Scientist: The target is ApaG, the Co2+/Mg2+ efflux protein, from Gammaproteobacteria.
Target sequence: MRTDYPIEIKVVVDYLLEESEPRDNYYVFDYHVFIYNNSDKDIKLLSRQWVITDGNGHKKEVKGSGVVGEQPCIKKEDMFKYTSTANFSTPVGSIYGQYTMQVMETGELFDAPILPFRLAVPGVLH
The binder is a nanobody, numbered straight along the chain shown.
Starting binder sequence: QVQLQESGGGLVQAGGSLRLSCAASGSHVRFTFYGWYRQAPGKQRELVAAITYSGNTFYANSVKGRFTISRDNAANTVYLQMNSLKPEDTAVYYCNVDSTSFDRGHKEYWGQGTQVTVSS

Predicted starting complex, target first:
């Protein structure tokens, strides 16, 4: 089983000040995920597995089918983007994990990692 | 209700330029992502350029160096400056915006599209 398909994943995080209530320990972020299929195969995103860590070090795992209610097929040399929202009770947190992918032509399964990304209120890290 | 008004499409000769604009309006809605997608006949819709709430930009490889996305947050308007146009840029271009609000969560909106045709 191959585990090194050239899938590039970029994540861009935005803190949503007007949707947050810091006085109530409620911090809201959008994260925009860009998934590049740099392979010569059509790839279907089947599921995700996330480890979410808050600013106190508490971890939880989240597993789910697809993303944003769908299992997209990402054509060879193409890209898929989605946006989702996360909230934390601390002004900083992090997420990492992986997607389970399927090569459409063969049915082969592989994982594409999401390297840890930070979600932080601006200025908290300084 | 969010409304999107696209403009700026049309017919242009190869090597020419066009500027697309998309004005987004809606009470009590803050827009956190603006994107331009395109779809040629018989092809999948593809993201061409995007700009996020914090101002980060993203470009498809096929348009890097030729297209520039920008925005006017006060007017809730996003622009796509398209230079050095090629026949392969011919497509319907769609504006896409995301919003997030405390009461309504995350929502995605699409324009009706504007045709860009690049003749050789």
């Amino acid at each position: 089983m191959r585990t090194d398909y050239p899938i590039e994943i970029k994540v861009v995080v935005d803190y949503l000040l007007e949707e947050s209530e810091p006085r109530d320990n409620y911090y809201v972020f959008d994260y925009h995920v860009f998934i590049y299929n740099n392979s010569d195969k059509d790839i279907k995103l089947l599921s995700r597995q996330w480890v979410i860590t808050d600013g106190n070090g508490h971890k939880k795992e989240v597993k789910g089918s697809g993303v944003v209610g769908e299992q997209p097929c990402i054509k060879k040399e193409d890209m898929f983007k989605y946006t989702s929202t996360a909230n934390f009770s601390t002004p900083v947190g992090s997420i990492y994990g992986q997607y389970t992918m399927q090569v459409m032509e063969t049915g082969e399964l592989f994982d594409a990692p999401i390297l840890p990304f930070r979600l932080a209120v601006p200025g908290v890290l300084h | 209700q969010v409304q999107l008004q696209e403009s700026g499409g049309g017919l242009v000769q190869a090597g020419g330029s066009l500027r697309l604009s998309c004005a987004a309006s809606g009470s009590h809605v803050r827009f956190t992502f603006y994107g331009w997608y395109r779809q040629a006949p018989g092809k999948q819709r593809e993201l061409v350029a995007a700009i996020t709430y914090s101002g980060n930009t993203f470009y498809a490889n096929s348009v890097k160096g030729r297209f520039t996305i920008s925005r006017d947050n006060a007017a809730n308007t996003v622009y796509l400056q398209m230079n050095s146009l090629k026949p392969e840029d011919t497509a319907v271009y769609y504006c896409n915006v995301d919003s997030t609000s405390f009461d309504r969560g995350h929502k995605e909106y699409w324009g009706q599209g504007t045709q860009v045709t690049v003749s050789s």
Every structure and every effect on binding here is computed, judged from how a structure prediction model rates the interface, and none is measured. Trial 1 is F33Y/F102D, with residue 33 in CDR1 and residue 102 in CDR3. What is the call?

Colleague: The pair is predicted to be deleterious, so the starting design stays the parent. There, F33 lies against the target's H32 and K81, while the backbone of F102 hydrogen-bonds to the target's E19. With both mutations the model settles on no pose it trusts, so there are no new contacts to read. One plausible reason is charge: D102 puts a negative group near E19, which is also negative. The trial can't separate the two mutations.

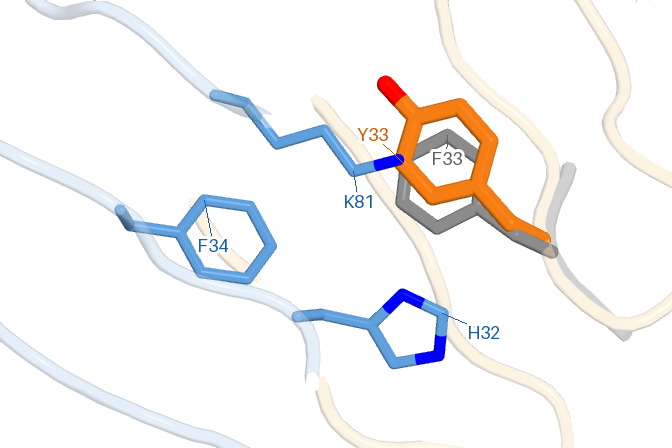
Close-up of F33Y with target residues H32, F34 and K81; the old side chain is gray, the new one orange and the target blue. In every panel, a dashed line is a polar contact in that particular model; the text counts only contacts that most of the models share.

Scientist: Trial 2 is R30I/Y53D, one mutation in CDR1 and one in CDR2. How does it fare?

Colleague: It is expected to hurt, and the parent is unchanged. In the parent, R30 forms a salt bridge with the target's E18, and Y53 rests on the target's D14 while its backbone hydrogen-bonds there. The model again offers no reliable pose for the variant. Both mutations make the binder less positive beside acidic target residues, which may be why, though either could be to blame.

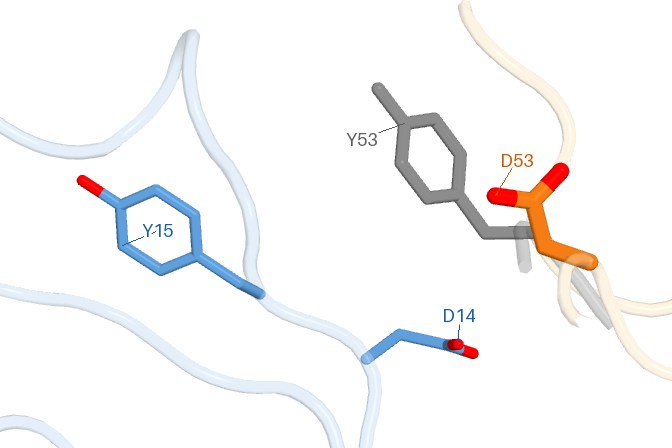
Close-up of Y53D with target residues D14 and Y15.

Scientist: Trial 3 is T52S/Y53G, two neighbours in CDR2. What do the predictions say?

Colleague: Deleterious, so the parent holds. T52 sits against the target's H32 and Y53 against D14, and the variant's pose is too uncertain to show what replaces those contacts. Both mutations trim the side chain, and Y53G removes it altogether, so lost contact surface is a reasonable inference. How much each one matters stays open.

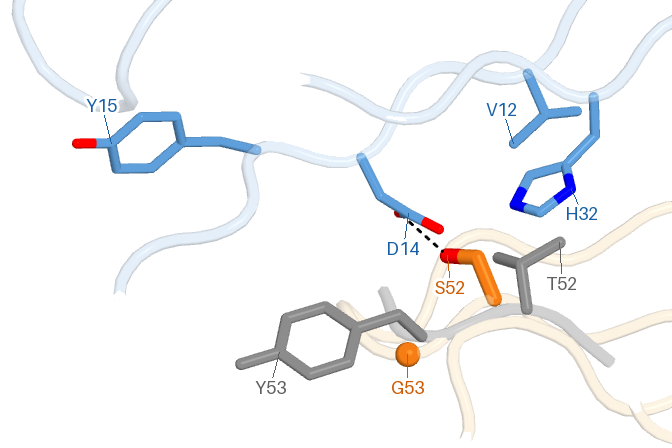
Close-up of T52S and Y53G with target residues V12, D14, Y15 and H32.

Scientist: Trial 4 is T52W/S101D, in CDR2 and CDR3. And this one?

Colleague: This pair is also predicted to be deleterious, and the starting design remains the parent. T52 touches the target's H32, and S101 makes only slight contact with the target's E19. No dependable pose comes back for the variant. Tryptophan is far larger than threonine and may not fit at 52, but D101 also brings a negative charge towards E19, so the blame can't be assigned.

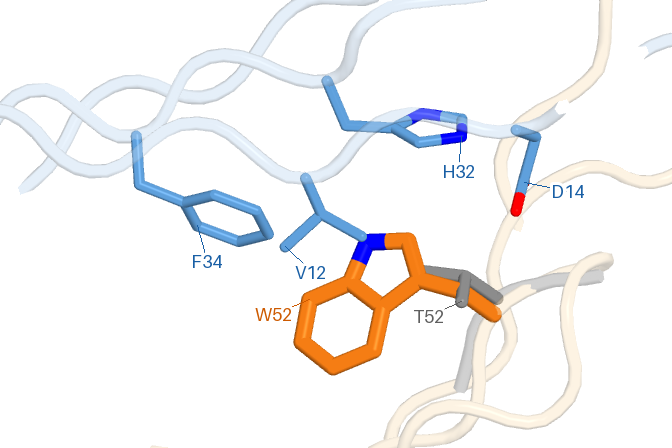
Close-up of T52W with target residues V12, D14, H32 and F34.

Scientist: Trial 5 is F58E/F102R, again one mutation in CDR2 and one in CDR3. What is its effect?

Colleague: Strongly beneficial, by prediction, and both mutations are carried into the new parent. F58 had packed on the target's F34 and M79; E58 instead forms a salt bridge with the target's K10. R102 keeps the backbone hydrogen bond to E19, and its side chain adds a hydrogen bond to E19's backbone and lies against E19 and Y26. The likely theme is opposite charges meeting, glutamate with lysine and arginine with glutamate. The gain belongs to the pair, since neither mutation is tested alone here.

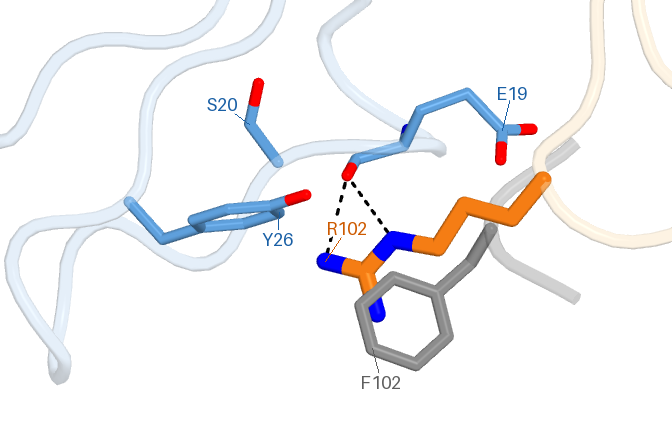
Close-up of F102R with target residues E19, S20 and Y26.

Scientist: On that parent, trial 6 is S101N/H106N, both in CDR3. Does it change the prediction?

Colleague: Yes, it is expected to hurt, so F58E/F102R remains the parent. N101 touches E19 as lightly as S101 did. H106 had packed on the target's T83, and N106 only grazes it, perhaps because asparagine is smaller and has no ring. In CDR2, Y53 and S54 also lose their backbone hydrogen bonds to D14, and Y53 its contact with the target's L16. The two mutations aren't separated.

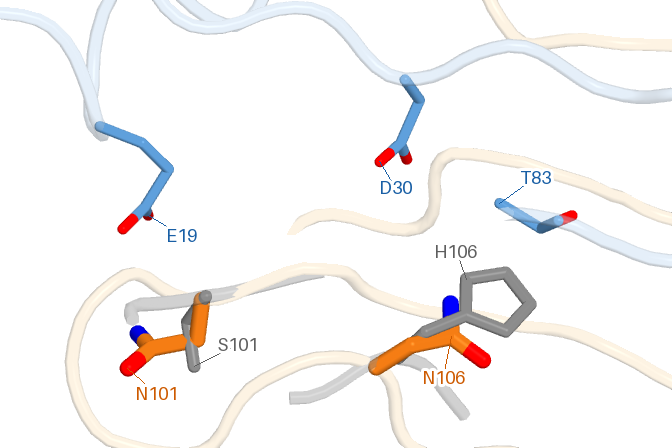
Close-up of S101N and H106N with target residues E19, D30 and T83.

Scientist: Trial 7 is R102Y alone, in CDR3. What happens?

Colleague: The single mutation is predicted to be deleterious, and R102 stays in the parent. Y102 keeps the backbone hydrogen bond to E19 but loses the side chain's hydrogen bond and its packing on E19 and Y26. R30 also loses its contact with E18. Tyrosine carries no positive charge to set against the acidic E19, which probably counts against it. Nothing else is changed, so arginine is clearly preferred to tyrosine here.

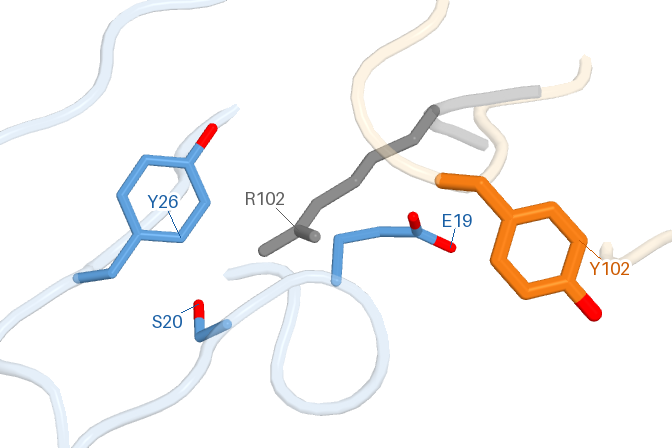
Close-up of R102Y with target residues E19, S20 and Y26.

Scientist: Trial 8 is H106T, also a single mutation in CDR3. How does it rank?

Colleague: Below the parent: it is expected to hurt, and H106 is kept. The contacts don't explain why. T106 still packs on T83, and the model even adds contacts elsewhere: Q44 hydrogen-bonds to the target's N38, R45 packs on M79 and D98 hydrogen-bonds to H32. Threonine is smaller than histidine and has no ring, but linking that to the result is only a guess.

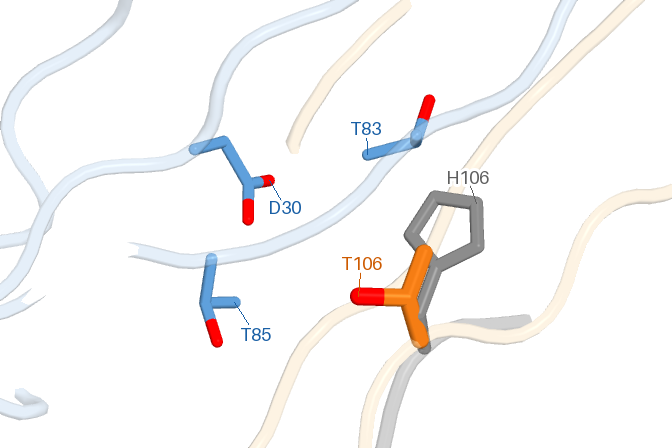
Close-up of H106T with target residues D30, T83 and T85.

Scientist: Trial 9 is T52P/H106K, in CDR2 and CDR3. What is predicted?

Colleague: A deleterious effect, so the parent stands. P52 packs on D14, where T52 had lightly touched V12 and D14. K106 gives up T83 for a salt bridge with the target's D30. That looks favourable, yet T100 loses its hydrogen bond to D30 and its packing on L16, and L47 loses F34. The new charge pair may simply cost more contacts than it brings, and the trial doesn't show which mutation is responsible.

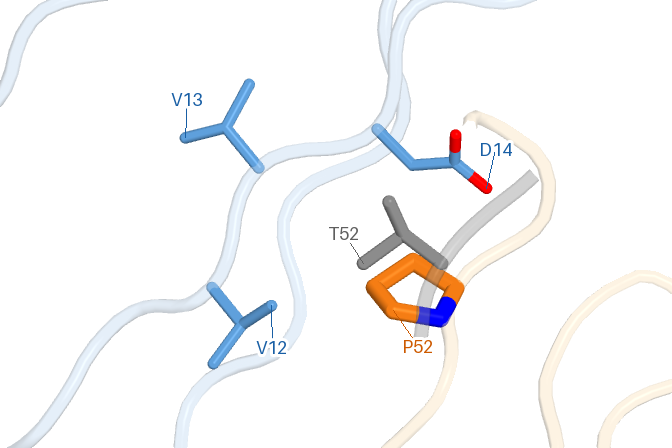
Close-up of T52P with target residues V12, V13 and D14.

Scientist: Trial 10 is T32I, a single mutation in CDR1. What is the outcome?

Colleague: It is predicted to be strongly deleterious, and T32 remains. T32 packs on L16 in the parent, whereas I32 has only glancing contact with D30, H32 and T83. Packing on L16 also disappears at Y53 and T100, and R30 lets go of E18. F33 gains F34 and H106 gains a hydrogen bond to D30, but those don't make up for it. Isoleucine lacks threonine's hydroxyl, a possible handicap beside the charged D30.

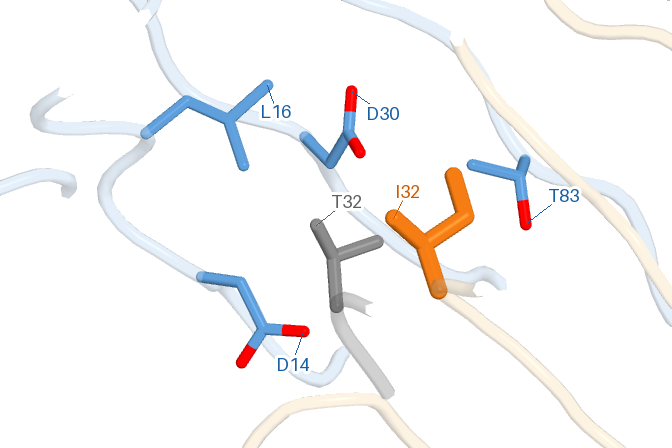
Close-up of T32I with target residues D14, L16, D30 and T83.

Scientist: Trial 11 is Y53R/S101Q, in CDR2 and CDR3. Where does it land?

Colleague: It is predicted to be neutral, and the parent is retained. Y53 packs on D14 and L16 and hydrogen-bonds to E18. R53 keeps its place on D14, including the backbone hydrogen bond, and swaps the rest for a salt bridge with E18. Q101 touches E19 no more than S101 did. An arginine suits this acidic edge by charge, but losing L16 may offset that.

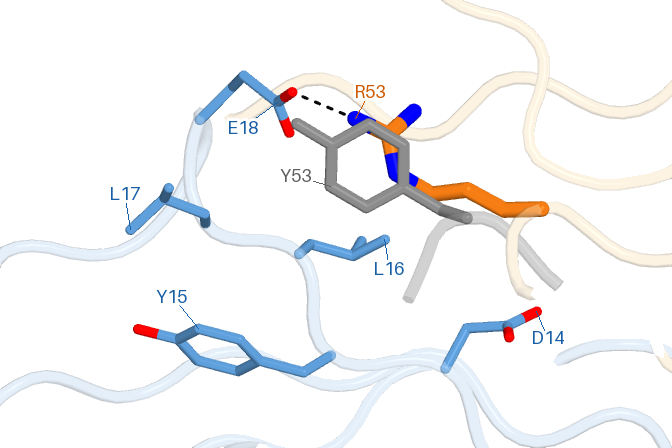
Close-up of Y53R with target residues D14, Y15, L16, L17 and E18.

Scientist: Trial 12 is T52W as a single mutation, in CDR2. What does the model make of it?

Colleague: A strongly deleterious change, so T52 stays in the parent. T52 makes light contact with V12 and D14, and with tryptophan there the model finds no pose it can stand behind. The side chain's bulk is the likeliest problem. As the only mutation, T52W accounts for this result by itself.

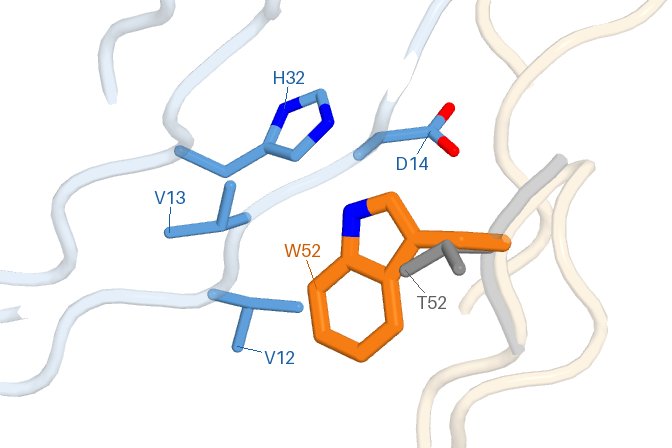
Close-up of T52W, laid onto the earlier design's pose, with target residues V12, V13, D14 and H32.

Scientist: Trial 13 is F33I/R104L, in CDR1 and CDR3. What is the verdict?

Colleague: Beneficial, according to the predictions, and both mutations join the parent. F33 had packed on H32; I33 reaches H32, F34 and K81, a greasy side chain meeting a partly greasy surface. Residue 104 has no steady target contact before or after. The whole pose shifts, though: R30 swaps E18 for a salt bridge with D30, T32 now packs on T83, and Y53 loses its backbone hydrogen bond to D14. The gain therefore can't be pinned on either mutation.

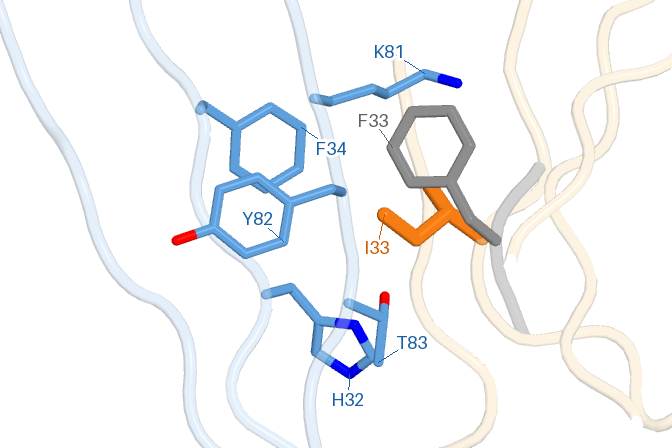
Close-up of F33I, with the old binder laid onto the new pose, and target residues H32, F34, K81, Y82 and T83.

Scientist: Trial 14 is N96F, a single mutation in CDR3. Does it matter?

Colleague: It does: it is expected to help, and F96 enters the parent. N96 had hydrogen-bonded to K81, and F96 packs on that same lysine, where an aromatic ring can suit both the long carbon chain and the positive charge. Nearby, R45 gains a salt bridge with the target's D78 and a hydrogen bond to M79's backbone, while I33 loses its packing on F34 and K81. As a lone mutation, N96F earns the credit.

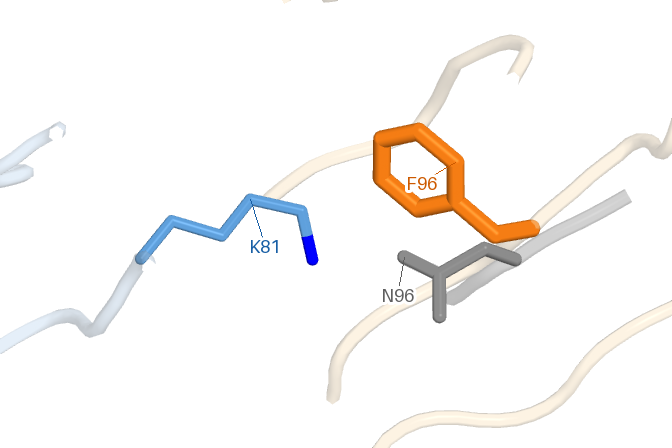
Close-up of N96F with target residue K81.

Scientist: Trial 15 is T32L/S54A, in CDR1 and CDR2. What effect is predicted?

Colleague: Neutral, so the parent isn't replaced. L32 still packs on T83, and A54 keeps both its packing on D14 and its backbone hydrogen bond there, which needs no serine side chain. H106 loses V68 and Y82. The main contacts at the mutated positions survive, which probably explains the small effect.

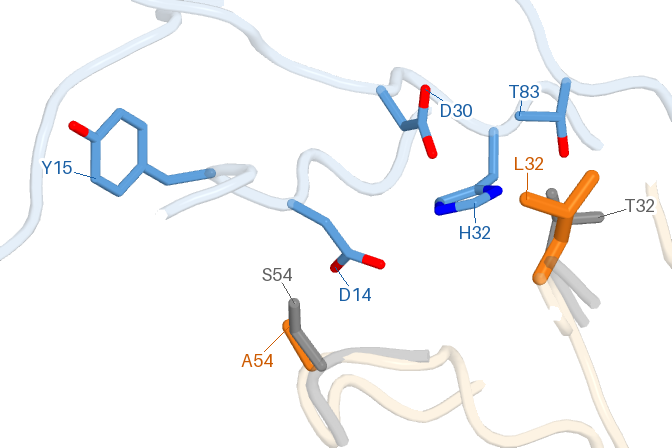
Close-up of T32L and S54A with target residues D14, Y15, D30, H32 and T83.

Scientist: Trial 16 is T32S alone, in CDR1. How does that compare?

Colleague: Unfavourably: it is predicted to be deleterious, and T32 is kept. S32 still packs on T83 and even gains a hydrogen bond to it, so the contacts alone would not suggest a loss. Serine lacks threonine's methyl group, and the smaller greasy surface may be the cost.

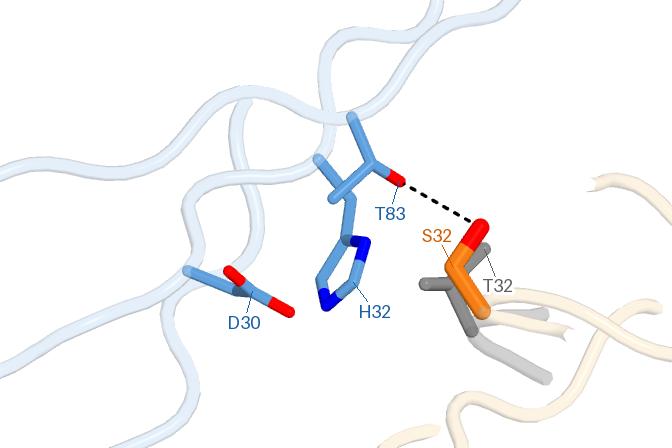
Close-up of T32S with target residues D30, H32 and T83.

Scientist: Trial 17 is F96N/D98L, both in CDR3. What is the call?

Colleague: The pair is predicted to be neutral, and the parent stays as it is. N96 returns to hydrogen-bonding with K81. L98 gives up D98's salt bridge with K81 and packs on K81 and Y82 instead. I33 regains K81, but R45 loses D78 and M79's backbone, and L47 loses F34. Gains and losses seem to balance, without showing what either mutation does alone.

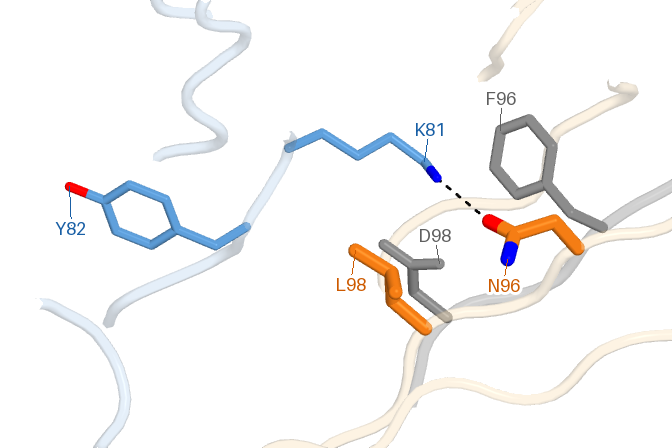
Close-up of F96N and D98L with target residues K81 and Y82.

Scientist: Which design is best overall?

Colleague: The parent from trial 14, which carries F33I, F58E, N96F, F102R and R104L. It is predicted to be strongly beneficial relative to the start, with moderate confidence in its interface.
Final binder sequence: QVQLQESGGGLVQAGGSLRLSCAASGSHVRFTIYGWYRQAPGKQRELVAAITYSGNTEYANSVKGRFTISRDNAANTVYLQMNSLKPEDTAVYYCFVDSTSRDLGHKEYWGQGTQVTVSS

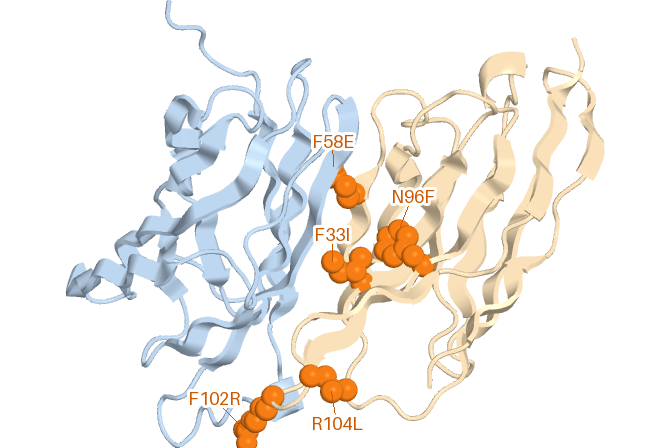
The whole final complex, target pale blue and binder pale orange, with side chains that differ from the start as orange spheres.

Scientist: So what does this target want from a binder?

Colleague: The predictions favor matching its charges. K10 and K81 call for acidic partners: E58 pairs with K10, and D98 and E108 with K81. E58 arrived together with F102R, and D98L was neutral alongside F96N, so neither acid is proven essential. F96 adds an aromatic surface on K81, and that gain is isolated.

The acidic residues D14, E18, E19, D30 and D78 favor positive or neutral partners. R30 pairs with D30 and R45 with D78. R102 beats tyrosine in a clean comparison, though its contacts with E19 belong to the earlier pose and are absent from the final one. At 53, tyrosine and arginine look comparable, while aspartate and glycine appear only in deleterious pairs.

In between, L47 covers F34 and M79, and I33 packs on H32, with its benefit still tied to R104L. Position 52 should stay small: tryptophan is clearly disfavored. At 32, threonine is the safe choice, as serine and isoleucine each hurt alone, while leucine was neutral alongside S54A. Keep H106 too: threonine hurts alone, and asparagine and lysine hurt in pairs.

Above all, avoid acids facing the acidic edge and bulk at 52.